# Substitutions in a minibinder against a BIG2 domain-containing protein

The target is a BIG2 domain-containing protein from Flavobacteriaceae.

Target sequence: MELKEGYLPISSRSVVQGTIDCSSAAPAIATDARQALFIALTNPSKQNVEYAIYNDSVGKVVASGTLTSGNSTSVIVKAQDNPNIVRIQNQSPCDASGVTPQLTYAASTQ

Starting binder sequence: DDFEVYTMPFKSPEDIDEYYEFILEVLREFMEEFEEEEEEEEEEEEDIIYMARQFIQVVLEMIERAQQ

Predicted structure:
Amino acid sequence: MELKEGYLPISSRSVVQGTIDCSSAAPAIATDARQALFIALTNPSKQNVEYAIYNDSVGKVVASGTLTSGNSTSVIVKAQDNPNIVRIQNQSPCDASGVTPQLTYAASTQ
Amino acid sequence: DDFEVYTMPFKSPEDIDEYYEFILEVLREFMEEFEEEEEEEEEEEEDIIYMARQFIQVVLEMIERAQQ
């Protein structure tokens, strides 16, 4: 893998984790061609979270859905001839109420 | 584009064992796709299993925190 640290702020070959606020996206996650990206998402908040996984290599959302409170899902994105460049998005709107839906993720790039 | 996406919802530690087996099956399929690359590939299976175990531990911790 020849990716520089700018694609993953913490690690180049380990499991990465993060939390995504409302109407925000995680830093891009990239793999090599013929690798799979394993993503687990969970909703630790009390509100529904709307998520999307955008793959820049094909220019579209490849997975999306709604997570109810405390629920999790996993998404595996298998790359073929082109590398993955993926953005995990929390598409939940930001609310002025002071309780914001958060999306927690873990991803492995191998 | 030949682009495959797999989704599996899960909620509890019991689901994590099933998810682990699912991950291993997907990885095994990747290895079958590379059978044409006959050289030096036998040691990669151990690395793949190690990474899958590390990811599963992270996912377990994440699920447990979300259920608190």
């Amino acid at each position: 893998m020849e990716l520089k640290e700018g694609y993953l702020p913490i690690s180049s070959r380990s499991v990465v984790q993060g939390t995504i606020d409302c109407s925000s996206a995680a830093p891009a996650i990239a793999t090599d061609a013929r690798q799979a990206l394993f993503i687990a998402l969970t909703n630790p908040s009390k509100q529904n979270v709307e998520y999307a996984i955008y793959n820049d290599s094909v220019g579209k959302v490849v997975a999306s859905g709604t997570l109810t409170s405390g629920n999790s899902t996993s998404v595996i994105v298998k790359a073929q001839d082109n590398p993955n460049i993926v953005r995990i998005q929390n598409q939940s709107p930001c609310d002025a109420s002071g309780v914001t839906p958060q999306l927690t993720y873990a991803a492995s790039t191998q | 584009d030949d682009f495959e996406v797999y989704t599996m919802p899960f909620k509890s530690p019991e689901d994590i064992d099933e998810y682990y087996e699912f991950i291993l099956e997907v990885l095994r399929e990747f290895m079958e796709e590379f059978e044409e690359e006959e050289e030096e590939e036998e040691e990669e299976e151990e690395d793949i299993i190690y990474m899958a175990r590390q990811f599963i531990q992270v996912v377990l911790e994440m699920i447990e925190r979300a259920q608190q």

Every structure and every change in binding described here was computed by a predictive model; none was measured in the lab.

## F10Y

The starting design was the first incumbent, the design each variant had to beat. Its F10 sat in strand 1 of the binder, where its backbone hydrogen-bonded with the backbone of target S72 and its ring lay against target S72, T73 and S74. This substitution kept the ring and added a hydroxyl group.

The variant was predicted to be harmful, so F10 stayed. The model could not place Y10 with confidence, which leaves no contacts to compare. One possible reason is that the extra polar group was poorly accommodated where the plain ring had fitted.

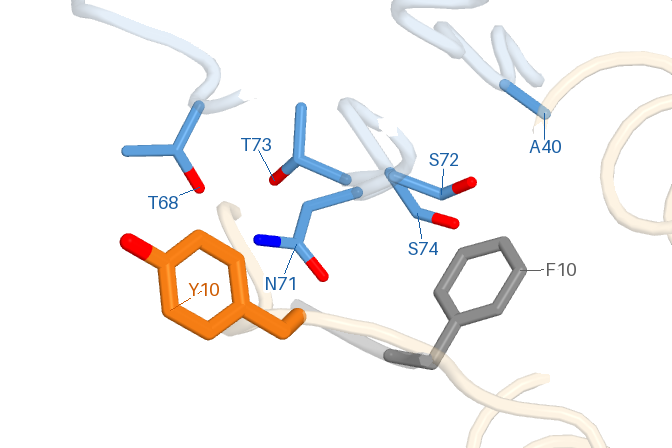
Close-up of F10Y, with the old side chain in gray, the new one in orange and target residues, including S72, T73 and S74, in blue. These views use one predicted model apiece and draw its polar contacts as dashes; the text counts only contacts that most of the models share.

## Q67N

Q67 lay in helix 2 of the binder, at the margin of the interface, with only a slight contact to target G70. Asparagine keeps the amide but is one carbon shorter.

The substitution was predicted to be harmless, with no real change in binding, and the incumbent was kept. N67 made no lasting contact with the target, while the binder's F55 gained one with target A40. The shorter side chain probably lost its reach, but there was little contact to lose.

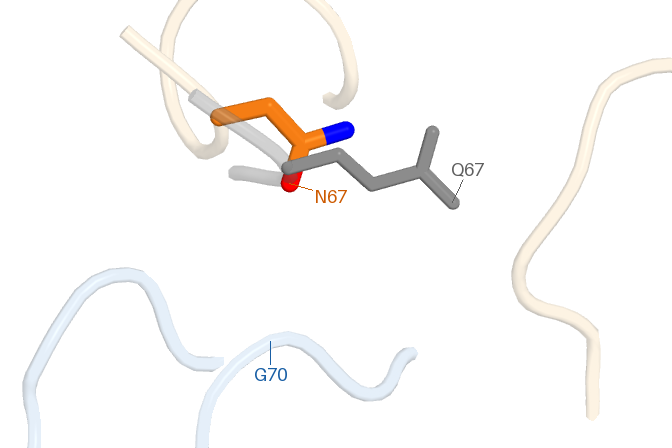
Close-up of Q67N, with target residue G70.

## F10I

This variant returned to position 10, still phenylalanine in the incumbent, with its backbone pairing to target S72 and its ring against S72, T73 and S74. Isoleucine is smaller, branched and entirely nonpolar.

Here the prediction was helpful, and F10I became part of the new incumbent. I10 kept the backbone hydrogen bonds with S72 but touched only that residue. Nearby, the backbone of M8 gained a hydrogen bond to target T73, V26 reached target K78 and I63 reached target S72, while K11 lost target N71. A likely reason is that the smaller side chain let its neighbors settle closer.

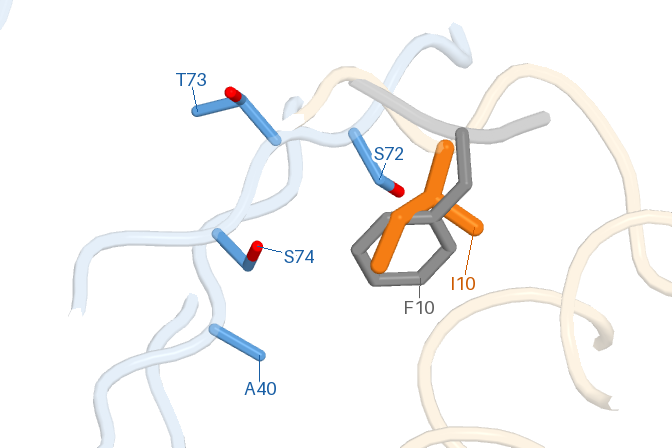
Close-up of F10I, with target residues A40, S72, T73 and S74.

## E33T

E33, in helix 1 of the binder, formed a salt bridge with target K78. Threonine is shorter and carries no charge, so it cannot replace that interaction.

Even so, the variant was predicted to be harmless: binding stayed about level, and the incumbent was unchanged. T33 had no steady contact with the target. The binder's E4 also paired with K78 in the starting design, which may be why one acid could be spared.

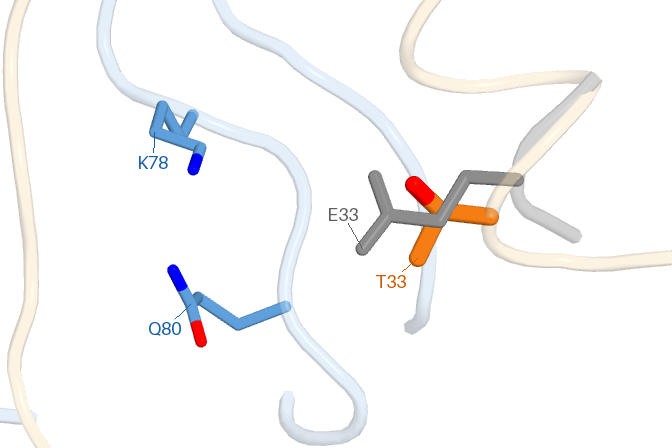
Close-up of E33T, with target residues K78 and Q80.

## D47E

D47 sat in helix 2 of the binder and formed a salt bridge with target R13. Glutamate has the same negative charge on a side chain one carbon longer.

The substitution was predicted to be helpful and was carried forward. E47 preserved the salt bridge with R13, and the only listed change elsewhere was a loss, that of F55 against target I39. The contacts therefore do not explain the gain. The longer reach may have suited the arginine better, but that is only a guess.

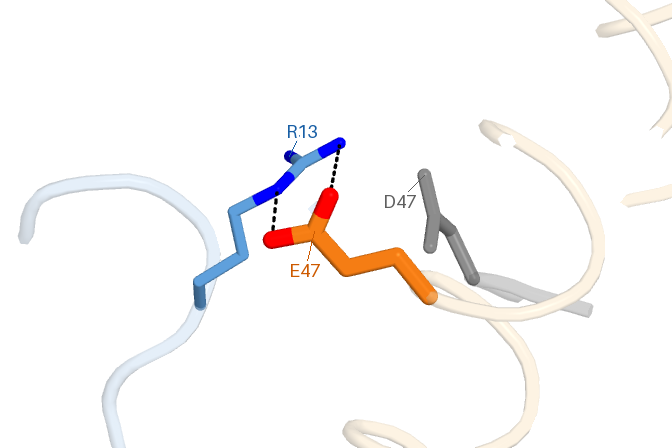
Close-up of D47E, with target residue R13.

## V26M

V26, in helix 1 of the binder, rested against target I76 and K78. Methionine is also nonpolar, but longer and more flexible.

This one was predicted to be harmful, and valine stayed in the incumbent. M26 left I76 and K78 and lay against target F38 instead. At the binder's start, D1 also lost its salt bridge with target K60. The longer side chain was probably too large for the space valine had filled.

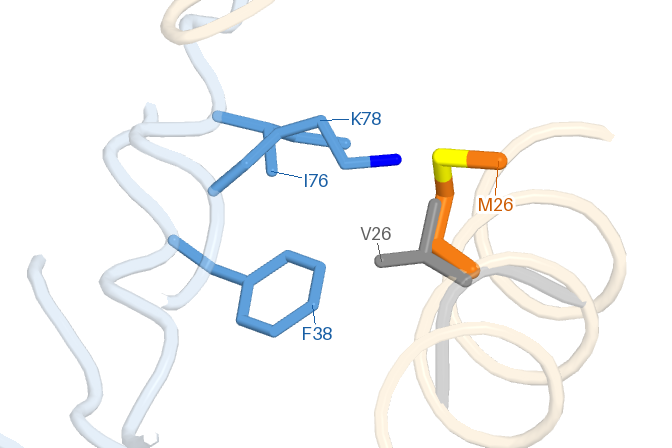
Close-up of V26M, with target residues F38, I76 and K78.

## P9E with L27G

Two substitutions were made together. P9, in strand 1 of the binder, lightly touched target S72 and T73, and was exchanged for a charged glutamate. L27, in helix 1, lay against target F38 and Q110, and was cut back to glycine, which has no side chain.

The pair was predicted to be helpful, and both substitutions entered the incumbent. E9 kept the same light contacts, while G27 had none that lasted. Elsewhere, E4 lay against target K78, Y6 gained a hydrogen bond to K78, and Y19 gained one to target S74. In exchange, D1 lost its salt bridge with K60, D2 its contact with N82, and Y6 its contact with I76. The new polar contacts may have outweighed the lost leucine, but this variant cannot show which substitution mattered.

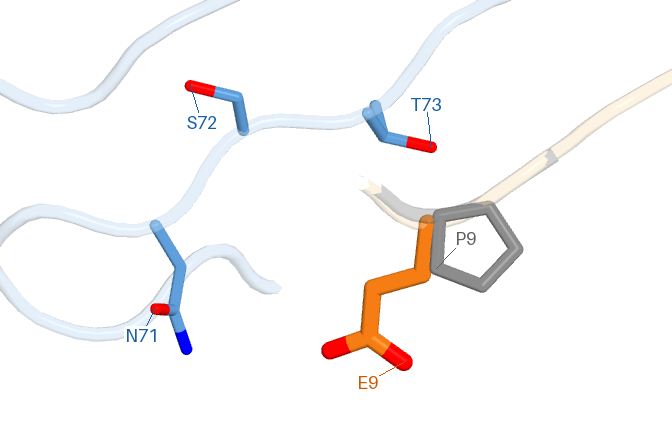
Close-up of P9E, with target residues N71, S72 and T73.

## F34M

The binder's F34, in helix 1, lay against the target's own residue 34, the arginine R34. Methionine replaced the flat ring with a flexible, nonpolar chain.

Binding was predicted to hold steady, making the substitution harmless, and the incumbent kept F34. M34 still lay against R34. Either side chain can probably cover the nonpolar part of the arginine.

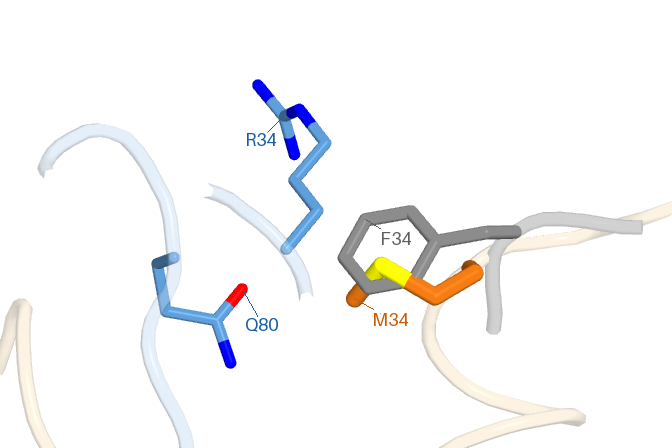
Close-up of F34M, with target residues R34 and Q80.

## V26A

The incumbent's V26 was again in contact with target I76 and K78. Alanine trimmed it to a single methyl group.

The variant was predicted to be harmless, about equal to the incumbent, which did not change. A26 still touched I76 but no longer K78, and the binder's F3 lost its contact with target V77. A smaller side chain creates no clash here, which may be why the loss of contact cost so little.

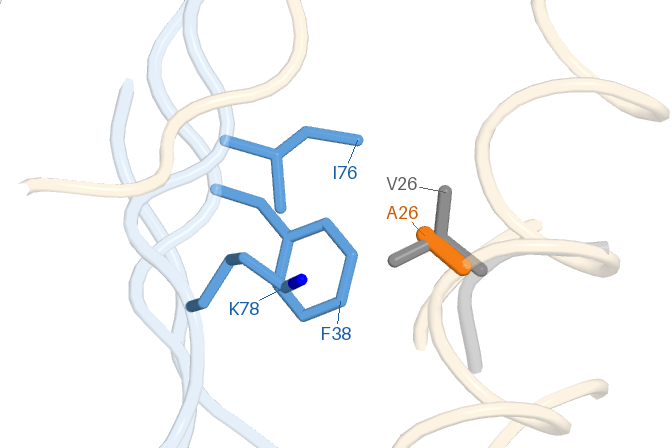
Close-up of V26A, with target residues F38, I76 and K78.

## F3I

F3 lay near the start of strand 1 in the binder, with its ring against target V58, V77 and A79. Isoleucine is nonpolar too, but smaller and not aromatic.

Neither gain nor loss was predicted, so the substitution counted as harmless and F3 remained. I3 gave up all three of those contacts and kept only a faint one with target K78. This edge of the interface probably contributes less than the number of neighbors around the ring suggests.

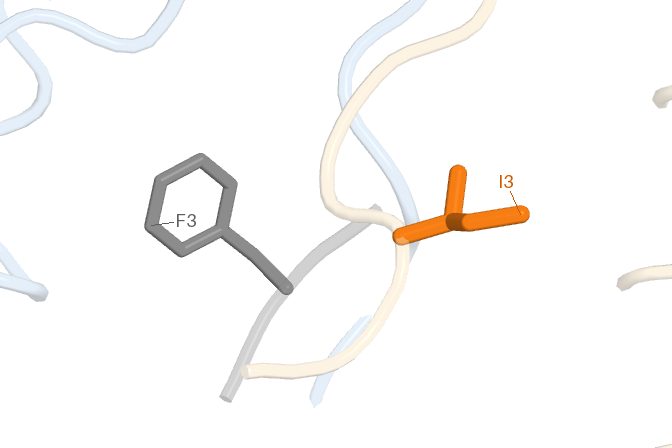
Close-up of F3I, with the old binder laid onto the new pose and no target residue close enough to be drawn.

## F55M

F55, in helix 2 of the binder, was surrounded by target residues V15, F38, I39, A40, A106, A107 and S108. Methionine is nonpolar as well, but slimmer and more flexible than the ring.

The prediction was helpful, and M55 joined the incumbent. It still touched V15, F38, A106, A107 and S108, but not I39 or A40. The hydrogen bonds from Y6 to target K78 and from Y19 to target S74 also disappeared, as did the contact between Q54 and V15. Contacts alone do not account for the gain; a flexible side chain may simply fit this nonpolar surface with less strain.

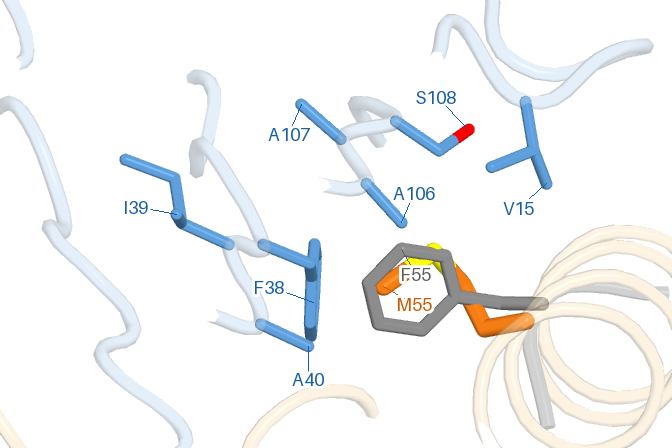
Close-up of F55M, with target residues V15, F38, I39, A40, A106, A107 and S108.

## E4Q

E4, in strand 1 of the binder, met target K78 in three ways: backbone hydrogen bonding, side-chain contact and a salt bridge. Glutamine is nearly the same size but uncharged.

Predicted binding was about the same, so this was a harmless substitution that was not carried forward. Q4 kept only the backbone pairing. Q54's side chain gained a hydrogen bond to the backbone of target S14, while V5 lost V62, Y6 lost K78 and F30 lost R34. The backbone pairing that remained may have held the strand in place.

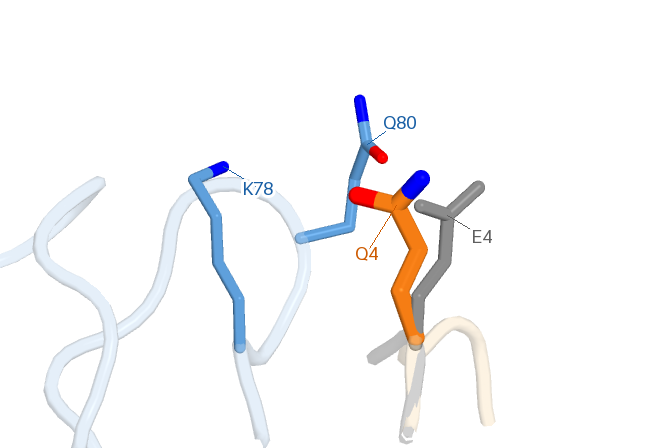
Close-up of E4Q, with target residues K78 and Q80.

## Y50R

Y50, in helix 2 of the binder, had its ring against target R13. Arginine put a second positive charge beside the first.

The variant was nevertheless predicted to be harmless, level with the incumbent, which kept Y50. R50 sat close to R13 with like charge, an arrangement that should be mildly unfavorable. The contacts do not show what offset it.

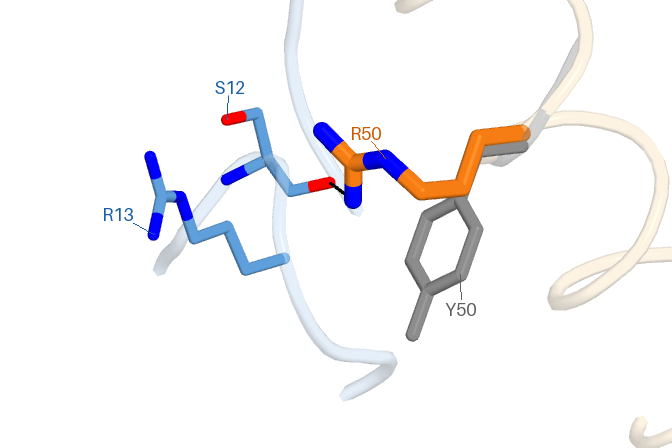
Close-up of Y50R, with target residues S12 and R13.

## F3P

In the incumbent of this stage, F3 touched target N55, S57, V58, A79, N82, P83 and N84. Proline is smaller, and its ring closes onto the backbone, restricting it.

Again the outcome at position 3 was predicted to be harmless, and phenylalanine stayed. P3 was left with a marginal contact to target K78. V5 picked up V75 and V77, and F30 picked up A79, while Y6 lost K78 and F30 lost R34 and Q35. The new nonpolar contacts may have made up for the missing ring.

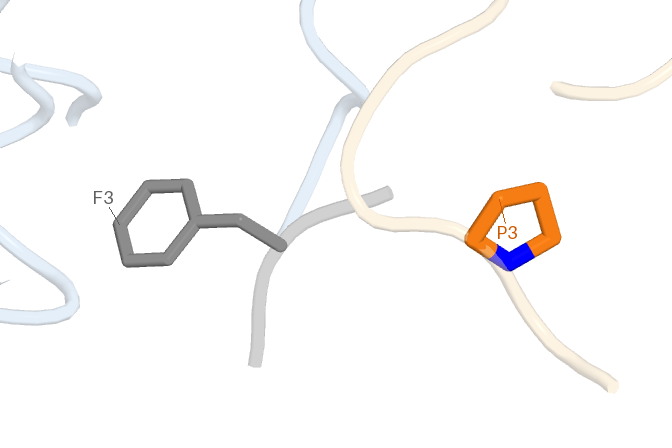
Close-up of F3P, with the old binder laid onto the new pose and no target residue close enough to be drawn.

## F34W

The binder's F34 still lay against target R34. Tryptophan offered a larger aromatic surface.

This enlargement was predicted to be harmless but no better, and the incumbent stood. W34 touched both R34 and K78. F30 gained target I76 but lost R34, and E4 and Y6 each lost their contact with K78. The larger ring probably took over surface that its neighbors had been using.

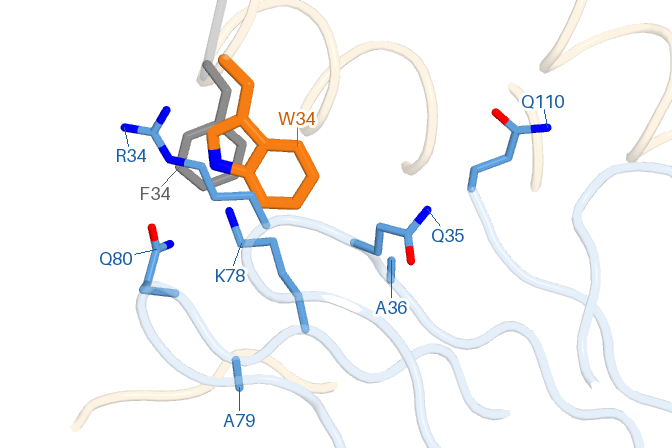
Close-up of F34W, with target residues including R34, K78 and Q110.

## E9Q

E9, in strand 1 of the binder, had only light contact with target S72 and T73. Glutamine removed the charge while nearly preserving the size.

The model predicted no meaningful change, a harmless result, and E9 was retained. Q9 made the same light contacts. Both serine and threonine are uncharged, so a negative charge probably had little to act on here.

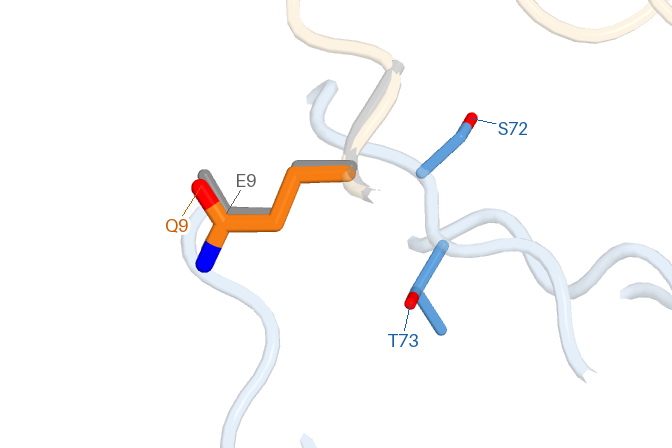
Close-up of E9Q, with target residues S72 and T73.

## F22W with V59I

Two larger side chains were introduced together. F22, in helix 1 of the binder, lay against target S74 and I76, and became tryptophan. V59, in helix 2, lay against target A40, and became isoleucine.

The combination was predicted to be very harmful, and neither substitution was kept. Surprisingly, W22 and I59 touched the same target residues as before. Y19 gained a hydrogen bond to S74, F30 gained I76, and Q54's side chain gained a hydrogen bond to the backbone of S14. However, E4 lost its salt bridge with K78, and F30 lost R34 and Q35. The added bulk may have disturbed the packing, but the two substitutions cannot be judged separately.

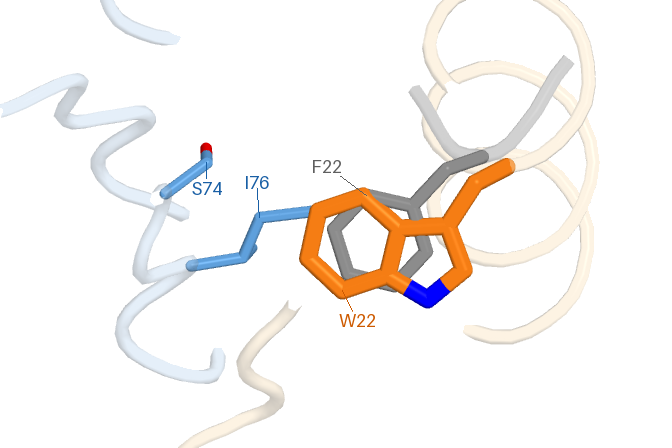
Close-up of F22W, with target residues S74 and I76.

## Q54L

Q54, in helix 2 of the binder, came only slightly into contact with target R13 and V15. Leucine exchanged its polar amide for a nonpolar end.

The substitution was predicted to be harmless, and the incumbent remained as it was. L54 lay against target S14 instead. Trading one weak contact for another at the rim probably changed little.

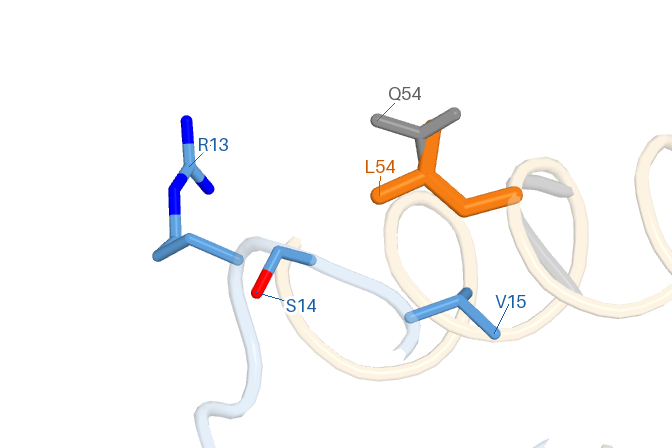
Close-up of Q54L, with target residues R13, S14 and V15.

## The final design

The last incumbent was the best design overall. It carried F10I, D47E, P9E, L27G and F55M, and was predicted to bind far better than the starting design.

Final binder sequence: DDFEVYTMEIKSPEDIDEYYEFILEVGREFMEEFEEEEEEEEEEEEEIIYMARQMIQVVLEMIERAQQ

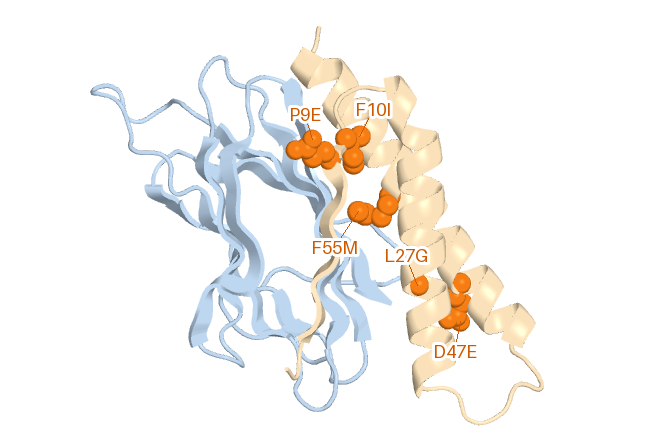
The whole final complex, with the target in pale blue, the binder in pale orange and the side chains that differ from the start as orange spheres.

## What this target wants from a binder

The predictions favor a binder strand that pairs with the target's strand from S72 to K78. In the final model, E4, Y6, M8 and I10 did this through their backbones. At position 10, a compact, branched, nonpolar side chain was preferred to phenylalanine, and tyrosine was worse than phenylalanine.

Two helices covered the rest. Position 26, facing target I76 and K78, called for something small: valine and alanine were about equal, while methionine was harmful. Position 55, facing V15, F38 and A106 to S108, favored flexible methionine over phenylalanine. M51 and M62 also made contacts in the final model, but were never varied.

Target K78 attracted acids at positions 4 and 33, yet either could be neutralized alone without a predicted cost. Losing both was not tested. Near target R13, glutamate was preferred to aspartate at position 47, although its salt bridge was not among the final model's contacts, so the reason remains open.

Positions 3, 34, 50, 54 and 67 tolerated every change tried, which makes them reasonable places to adjust other properties. Position 9 did not need its charge, and the separate effect of glycine at 27 is unknown. What the predictions most advise against is adding bulk at positions 22 and 59 together, and choosing side chains by contact count alone: F55M was favored with fewer contacts, and the harmful pair kept its own.